# Nanobody variants against a bacterial DUF4160 domain-containing protein

Target, DUF4160 domain-containing protein: MPTVLRVGPYRFYFYSEEGKEPPHVHVEAGEKKAKYWITPVELQKNEGFRSGERREIEQILHQNLTSILSKWNEYFKINTD

Starting nanobody, numbered sequentially: EVQLVESGGGLVQPGGSLRLSCAASGFTFKSYYNIGWVRRAPGKGEELVARVVELVGWTSYADSVKGRFTISADISKNTAYLQMNSLRVEDTAVYYCAKVVSYGSSGEPLLAYWGQGTLVTVSS

Whether each change raises or lowers binding was computed, as were all structures, and nothing was confirmed by measurement.

## CDR1 and CDR2 at the target's helical face

The first variant made the replacements Y32Q and V56H in the starting nanobody, the initial template. Tyr32 had rested against the target's Thr39, Leu65 and Leu69, and Val56 against its Leu69 and Asn73. The predicted effect was negative. No reliable complex emerged, possibly because polar side chains suited the leucine patch poorly.

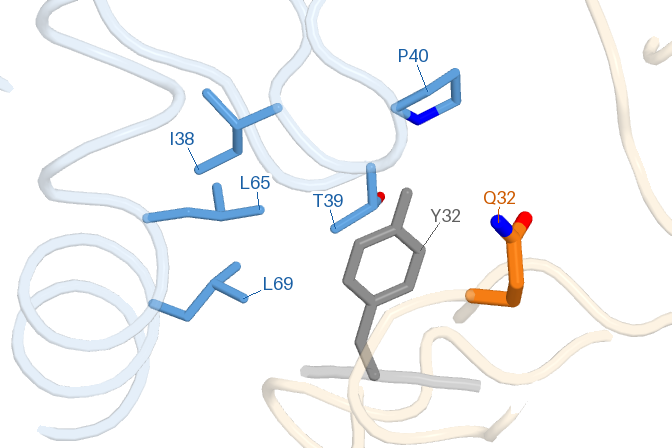
Y32Q overlaid on the template's pose near target Thr39, Leu65 and Leu69, with the old side chain gray, the new one orange and target residues blue. Each close-up shows one of several predicted models, with close polar atoms joined by dashes; the text follows the consensus of the predictions, so the two can differ.

Next came R51T, V56A and G57S. Val56 lay against target Leu69 and Asn73, while Arg51 grazed Pro22 and Gly57 grazed Ile78 and Asn79. The combination was expected to enhance affinity greatly and became the template. Ala56 met target Trp72, Ser57 hydrogen-bonded to Asn73, and binder Leu55 settled against Thr66 and Leu69. Binder Tyr103 gained a bond to the target's Thr39 backbone, while Asn34 lost its own and Tyr32 left Thr39 and Leu69. The smaller alanine may have let CDR2 sit closer, although no replacement was isolated.

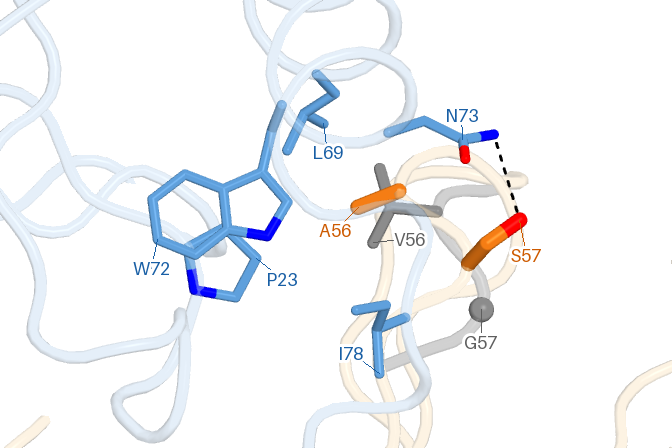
V56A and G57S beside target Leu69, Trp72, Asn73 and Ile78.

## The target loops around Pro22 and Thr39

S57I, V101A and Y103F were tried together. Ser57 had bonded to target Asn73, and Val101 had skimmed Pro40 and Glu42. Tyr103 had lain against the target's Pro22, Trp37, Thr39, Pro40 and Glu42, hydrogen-bonding to Thr39 and, through its backbone, Glu42. By the model, this variant was far less likely to bind. It could not be placed reliably, perhaps reflecting the loss of the serine and tyrosine hydroxyls.

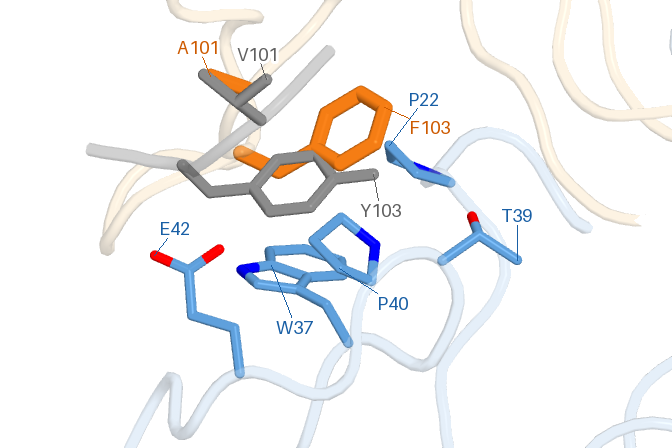
Y103F and V101A among target Pro22, Trp37, Thr39, Pro40 and Glu42.

Another variant carried N34T, W58K and T59D. Trp58 had covered target Glu21, Pro22 and Pro23 and bonded to the Gly19 and Glu21 backbone. Asn34 had only brushed target Pro22 and Thr39, as Thr59 had Thr80 and Asp81. The predicted effect was strongly negative, with no dependable binding geometry. Lysine probably could not reproduce the broad ring surface that tryptophan offers to prolines.

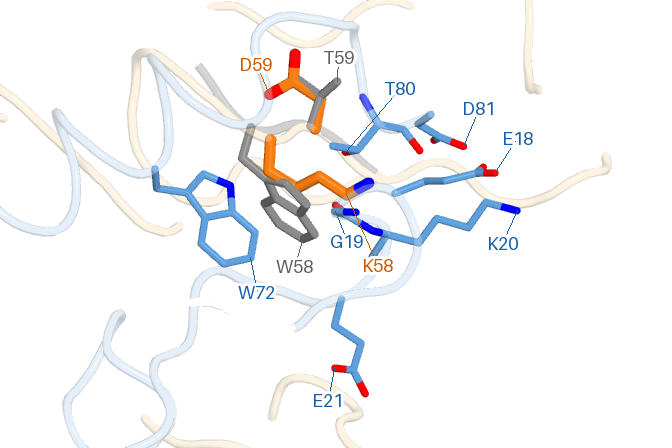
W58K and T59D overlaid on the template's pose near target Gly19, Glu21, Thr80 and Asp81.

V53Y, W58L and V101I altered Val53, which touched target Pro23 and Thr39, along with Trp58 on the Pro22 loop and Val101 near Pro40. They were expected to reduce affinity sharply. No trustworthy complex was found, so crowding by tyrosine and loss of the indole ring remained only plausible causes.

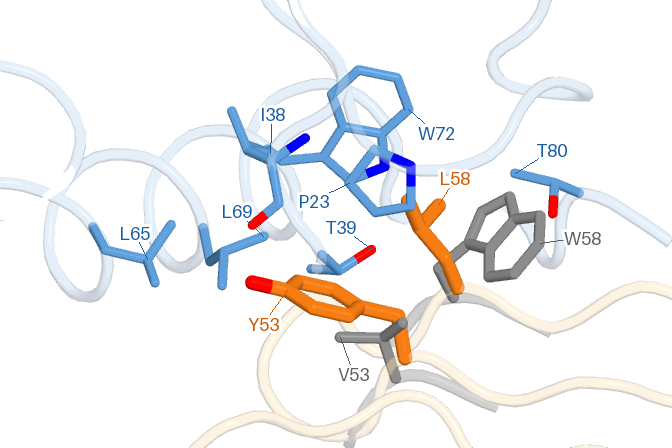
W58L and V53Y overlaid on the template's pose near target Pro23, Thr39, Leu69 and Trp72.

N34Q was then paired with S57G. Asn34 had been marginally in reach of target Pro22 and Thr39, and Ser57 had bonded to Asn73. The model made binding much less likely and gave no convincing arrangement. Losing the serine's bond may have mattered, but there were no contacts to check this against.

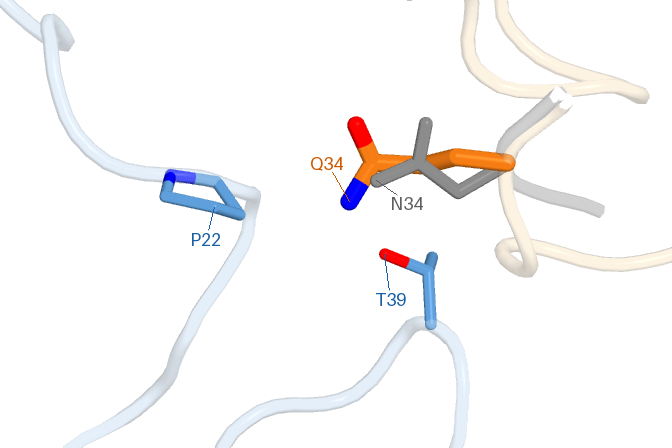
N34Q overlaid on the template's pose beside target Pro22 and Thr39.

N34Q was also combined with T51R. Asn34 sat at the edge of target Pro22 and Thr39, and Thr51 had no lasting contact. The predicted effect was positive, and both replacements entered the template. Gln34 hydrogen-bonded to the backbone and side chain of target Thr39, while the restored Arg51 grazed Pro22. Glutamine's extra methylene probably supplied the reach, though the preceding variant suggested that any benefit depended on binder position 51 or 57.

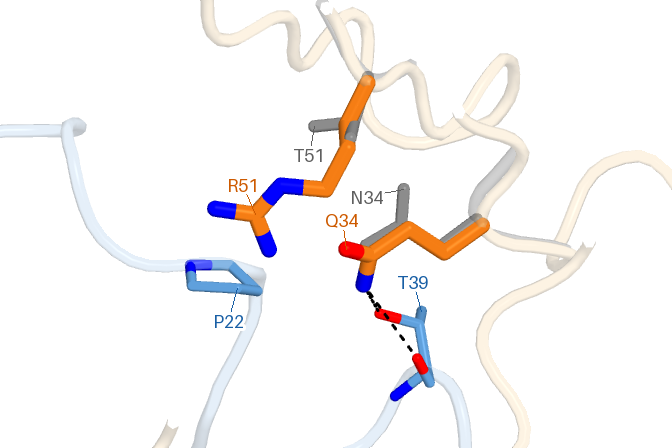
N34Q and T51R beside target Pro22 and Thr39.

S57H, W58Y and Y103V replaced the serine bonded to target Asn73, the tryptophan on its Pro22 loop and the tyrosine against its Trp37 and Pro40. A large reduction in affinity was expected. The model found no settled complex, plausibly because both aromatic side chains had given way to smaller ones.

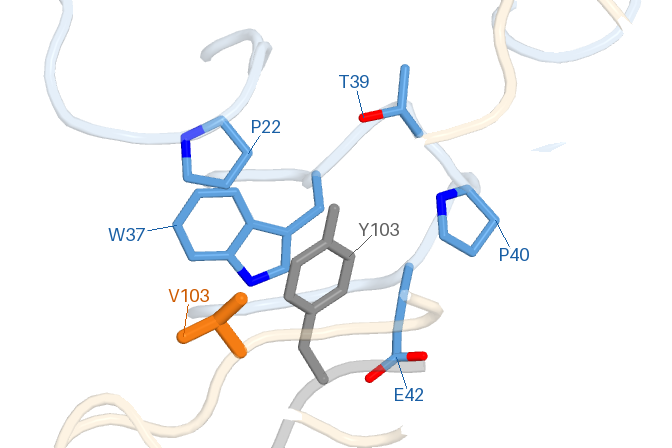
Y103V overlaid on the template's pose among target Pro22, Trp37, Thr39 and Pro40.

## The Glu42 strand and the Trp72 helix

V53I, A56V and S102R followed. Val53 had touched target Pro23 and Thr39, Ala56 had met Trp72, and Ser102 had hydrogen-bonded to Glu42. The predicted effect was strongly negative. Ile53 kept the same partners, but Val56 shifted to target Leu69 and Asn73, and Arg102 only skimmed Pro40 and Glu42. Binder Leu55 and Ser57 lost their bonds to Asn73, and Trp58 lost its bond to Gly19 while gaining contact with Trp72. Added bulk may have displaced CDR2.

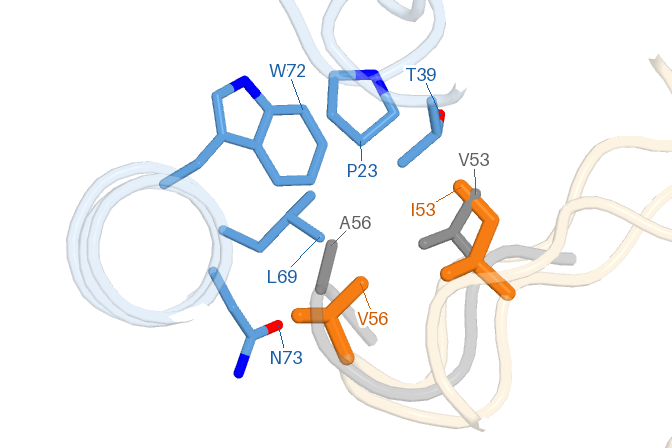
A56V and V53I near target Pro23, Thr39, Leu69, Trp72 and Asn73.

Within CDR3, S102M, Y103M and G107Y changed the serine bonded to target Glu42, the tyrosine spanning Pro22, Trp37 and Pro40, and a glycine close to Trp37 and Gln44. Binding became far less likely, by the model. Met102 reached target Pro22 and Trp37, but neither Met103 nor Tyr107 held a contact. A flexible methionine apparently could not stand in for the tyrosine's ring and hydrogen bonds.

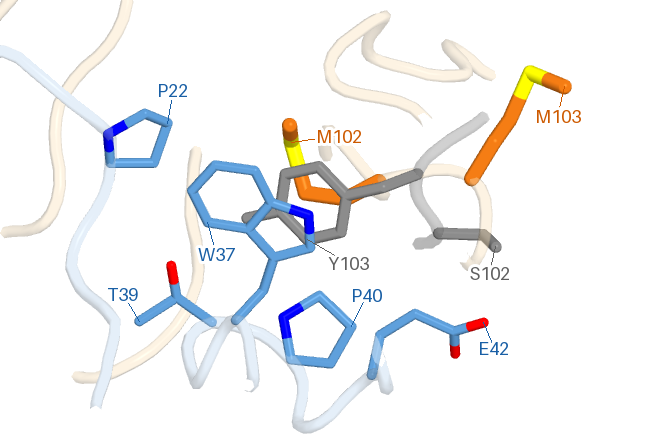
Y103M and S102M among target Pro22, Trp37, Pro40 and Glu42.

A56V and S102R were next joined by G104S. Ala56 had contacted target Trp72, Ser102 had bonded to Glu42, and Gly104 had brushed Gln44. The set was expected to reduce affinity greatly. Arg102 formed a salt bridge with target Glu42, Ser104 stayed peripheral, and Val56 touched Leu69, Trp72 and Asn73. However, binder Leu55 and Ser57 again lost their Asn73 bonds and Val53 left Pro23, suggesting that valine wedged its neighbours away.

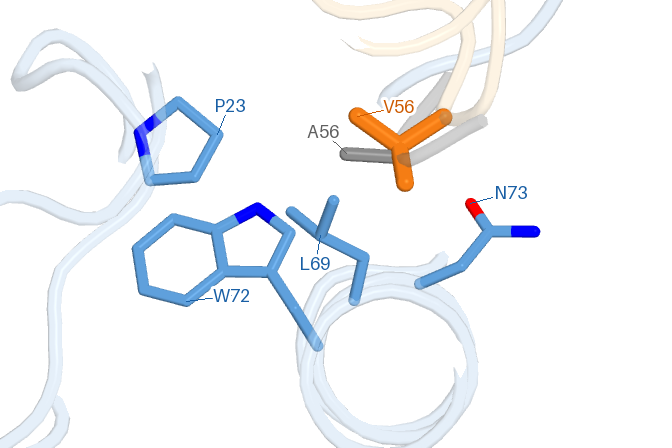
A56V near target Pro23, Leu69, Trp72 and Asn73.

L55F, S57D and L110Y made up another variant. Leu55 had rested on target Thr66 and Leu69, both its backbone and Ser57 had bonded to Asn73, and Leu110 had no stable partner. The computed effect was heavily negative. Phe55 additionally reached target Ser70 and Tyr110 stayed unengaged, but the Asn73 bonds disappeared and binder Ala56 left Trp72. The larger ring or the new charge may have lifted CDR2 off the helix.

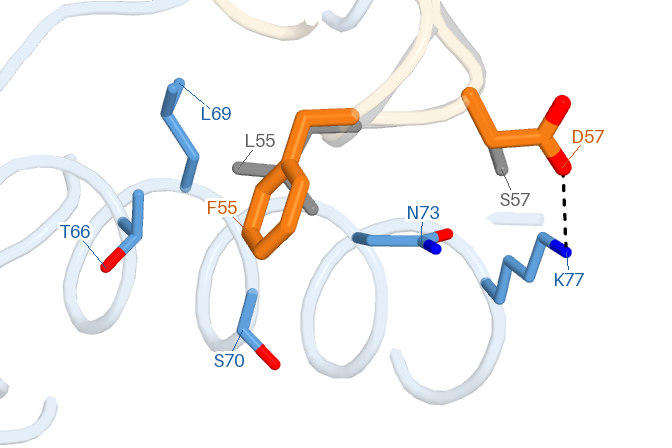
L55F and S57D along target Thr66, Leu69, Ser70 and Asn73.

## The interface rim and the Leu65 patch

R51N and G104I affected residues that lightly touched target Pro22 and Gln44, respectively. The model rated this variant less likely to bind. Neither new side chain engaged the target steadily, and binder Tyr32 gained contact with Thr66. These small changes did not explain the result.

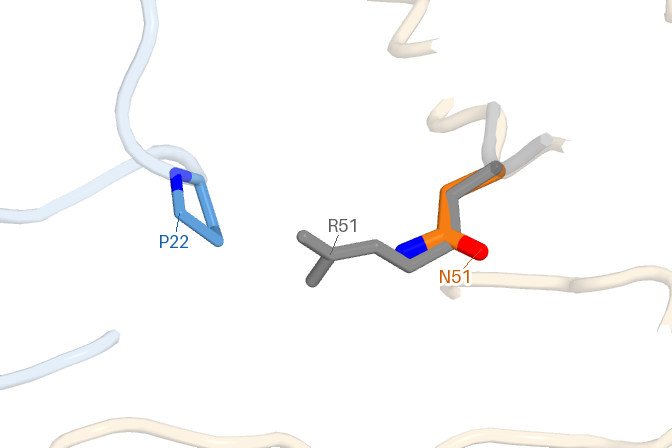
R51N beside target Pro22.

Y32T, S57G and S102R were made where Tyr32 touched target Leu65, Ser57 bonded to Asn73 and Ser102 bonded to Glu42. Together they were expected to enhance affinity, and the variant became the template. Thr32 contacted target Leu65 and Leu69, Arg102 formed a salt bridge with Glu42, and Gly57 merely brushed Asn73. Better fit on the leucines, charge pairing, or both probably outweighed the lost serine bond. S57G and S102R had each appeared in unfavourable variants, so a poor combination did not rule out its members.

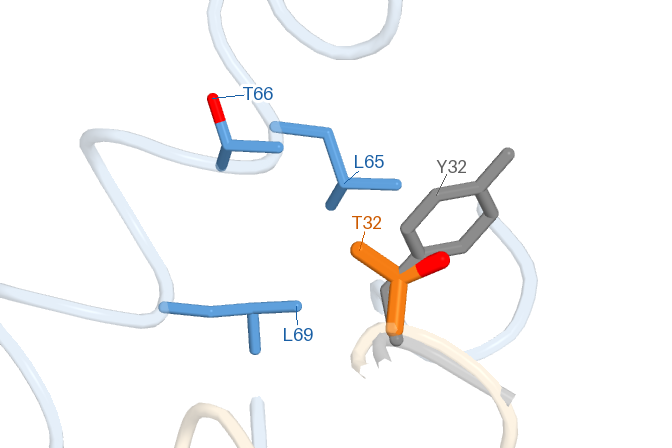
Y32T beside target Leu65, Thr66 and Leu69.

## The Trp37 and Pro40 surface

V100L and Y103M changed a valine at the fringe of target Thr39 and Pro40, and the tyrosine that lay on Pro22, Trp37 and Pro40 and bonded to Thr39 and Glu42. The prediction was negative. Leu100 remained marginal, and Met103 kept the nonpolar contacts but lost Thr39 and Glu42. Binder Gln34 and Val53 gained packing, and Trp58 traded its Gly19 bond for one to target Lys20. These adjustments seemingly could not offset the tyrosine's lost hydrogen bonds.

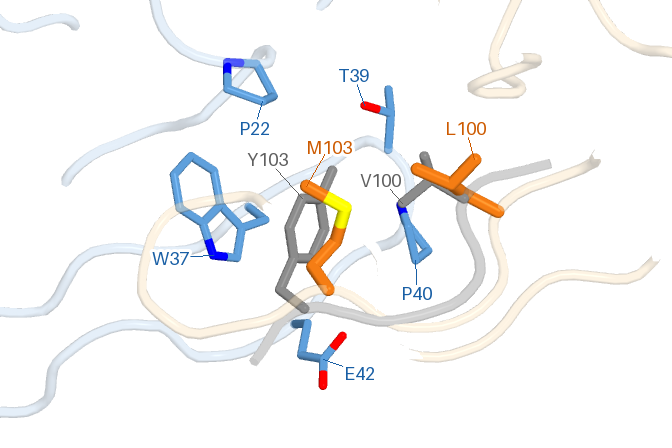
Y103M and V100L among target Pro22, Trp37, Thr39, Pro40 and Glu42.

A56V, Y103F and S105G involved the alanine on target Trp72, the tyrosine bonded to Thr39, and a serine grazing Gln44. By the model, binding was much less likely. Phe103 kept most of the ring contacts but no bond to Thr39, and Gly105 had no steady partner. Val56 moved to target Leu69 and Asn73, while binder Val53, Leu55 and Trp58 lost their links to Pro23, Asn73 and Gly19, respectively. Both the missing hydroxyl and CDR2 crowding probably contributed.

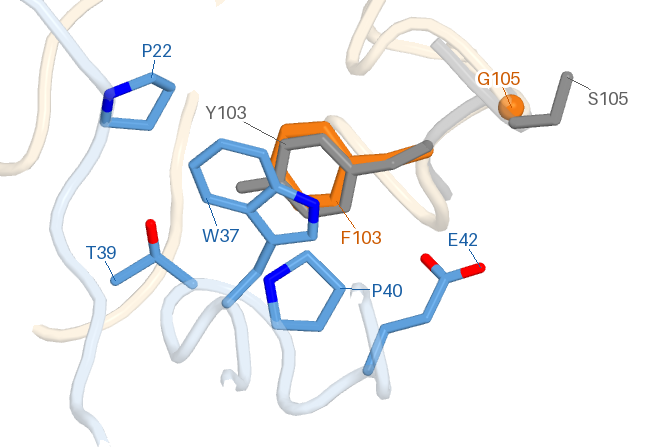
Y103F and S105G near target Trp37, Thr39, Pro40 and Glu42.

## CDR1 and CDR2 across the helix and loops

A56M and W58R replaced the binder's contacts with target Trp72 and the Gly19 to Pro23 loop. The pair was expected to reduce affinity substantially, and no credible complex resulted. Every variant lacking Trp58 had behaved this way, which suggested a need for its indole, although it was never replaced alone.

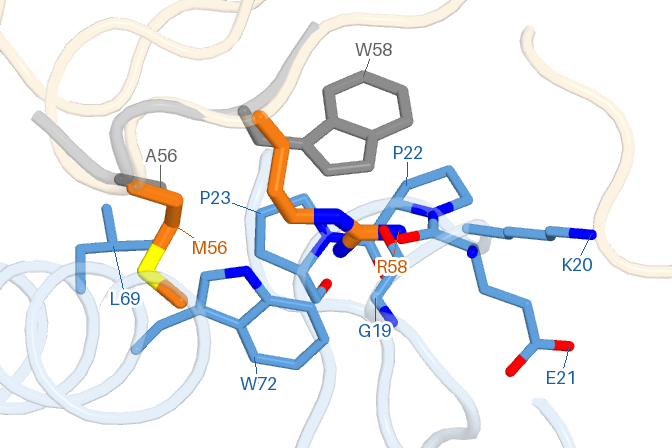
W58R and A56M overlaid on the template's pose near target Glu21, Pro22, Pro23 and Trp72.

T32I and L55I were introduced where Thr32 touched target Leu65 and Leu69, and Leu55 touched Thr66 and Leu69 while bonding to Asn73. Their predicted effect was negative. Ile55 preserved those interactions, whereas Ile32 retained only Leu69. Shape may have mattered more here than added hydrophobicity.

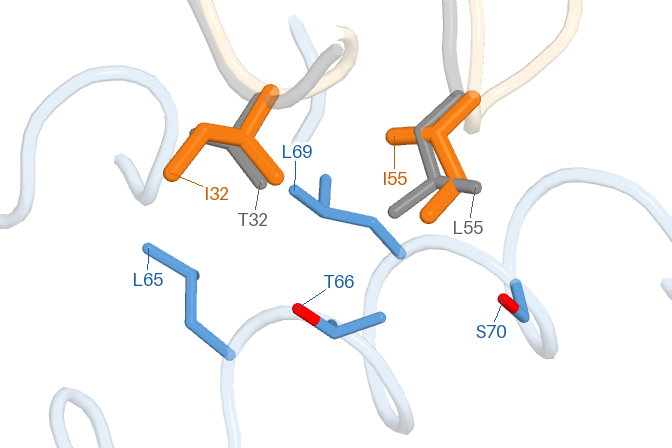
L55I and T32I along target Leu65, Thr66, Leu69 and Ser70.

Q34A, R51V and G107T changed the glutamine bonded to target Thr39, the arginine skimming Pro22, and the glycine near Trp37 and Gln44. This variant was far less likely to bind, by the model. Ala34 scarcely reached Thr39, Val51 held no contact, and Tyr103 stopped packing against Glu42. Thr107 met target Trp37, and binder Trp58 and Gly104 gained bonds to Lys20 and Glu42, respectively. Losing the glutamine's hydrogen bonds was a likely cost.

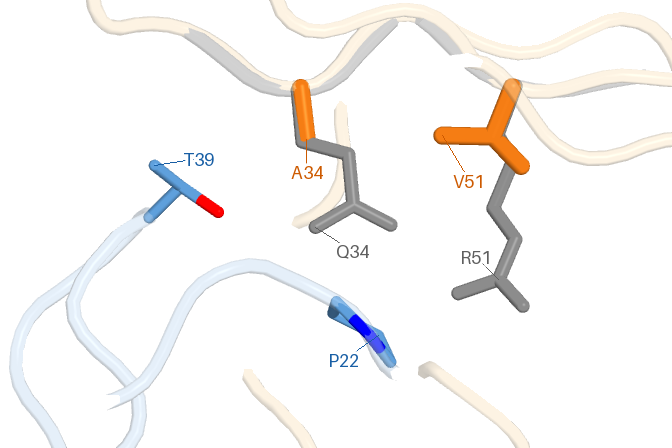
Q34A and R51V beside target Pro22 and Thr39.

## The whole interface

The best design was the template formed by Y32T, S57G and S102R. It differed from the start by Y32T, N34Q, V56A and S102R, since positions 51 and 57 had reverted. It was predicted to be far more likely to bind than the start, and its interface was modelled with confidence.

Final nanobody: EVQLVESGGGLVQPGGSLRLSCAASGFTFKSTYQIGWVRRAPGKGEELVARVVELAGWTSYADSVKGRFTISADISKNTAYLQMNSLRVEDTAVYYCAKVVRYGSSGEPLLAYWGQGTLVTVSS

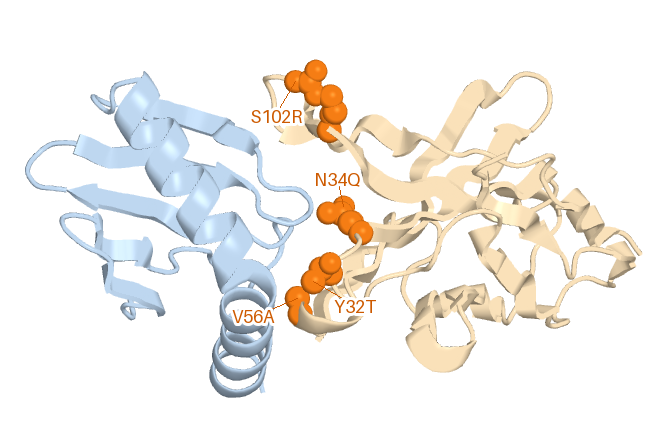
The final complex, with the target pale blue, the binder pale orange and side chains that differ from the start as orange spheres.

The predictions favoured a binder built around aromatic residues that also hydrogen-bond: Trp58 on the target's Gly19 to Pro23 loop, and Tyr103 among its Pro22, Trp37, Thr39 and Pro40. Against the target helix they favoured a compact Thr32, Leu55 with its backbone bonded to Asn73, and a small Ala56 facing Trp72. Binder Val53 fitted against Pro23 and Thr39, Gln34 offered an amide long enough to bond to Thr39, and Arg102 paired its charge with Glu42. Gln34 appeared in improved variants only alongside Arg51.

The model disfavoured variants that enlarged binder positions 53 or 56, put a ring at 55, replaced Trp58 or Tyr103, or shortened Gln34 to alanine. Because replacements always came in groups, each of these preferences remained an inference from combinations.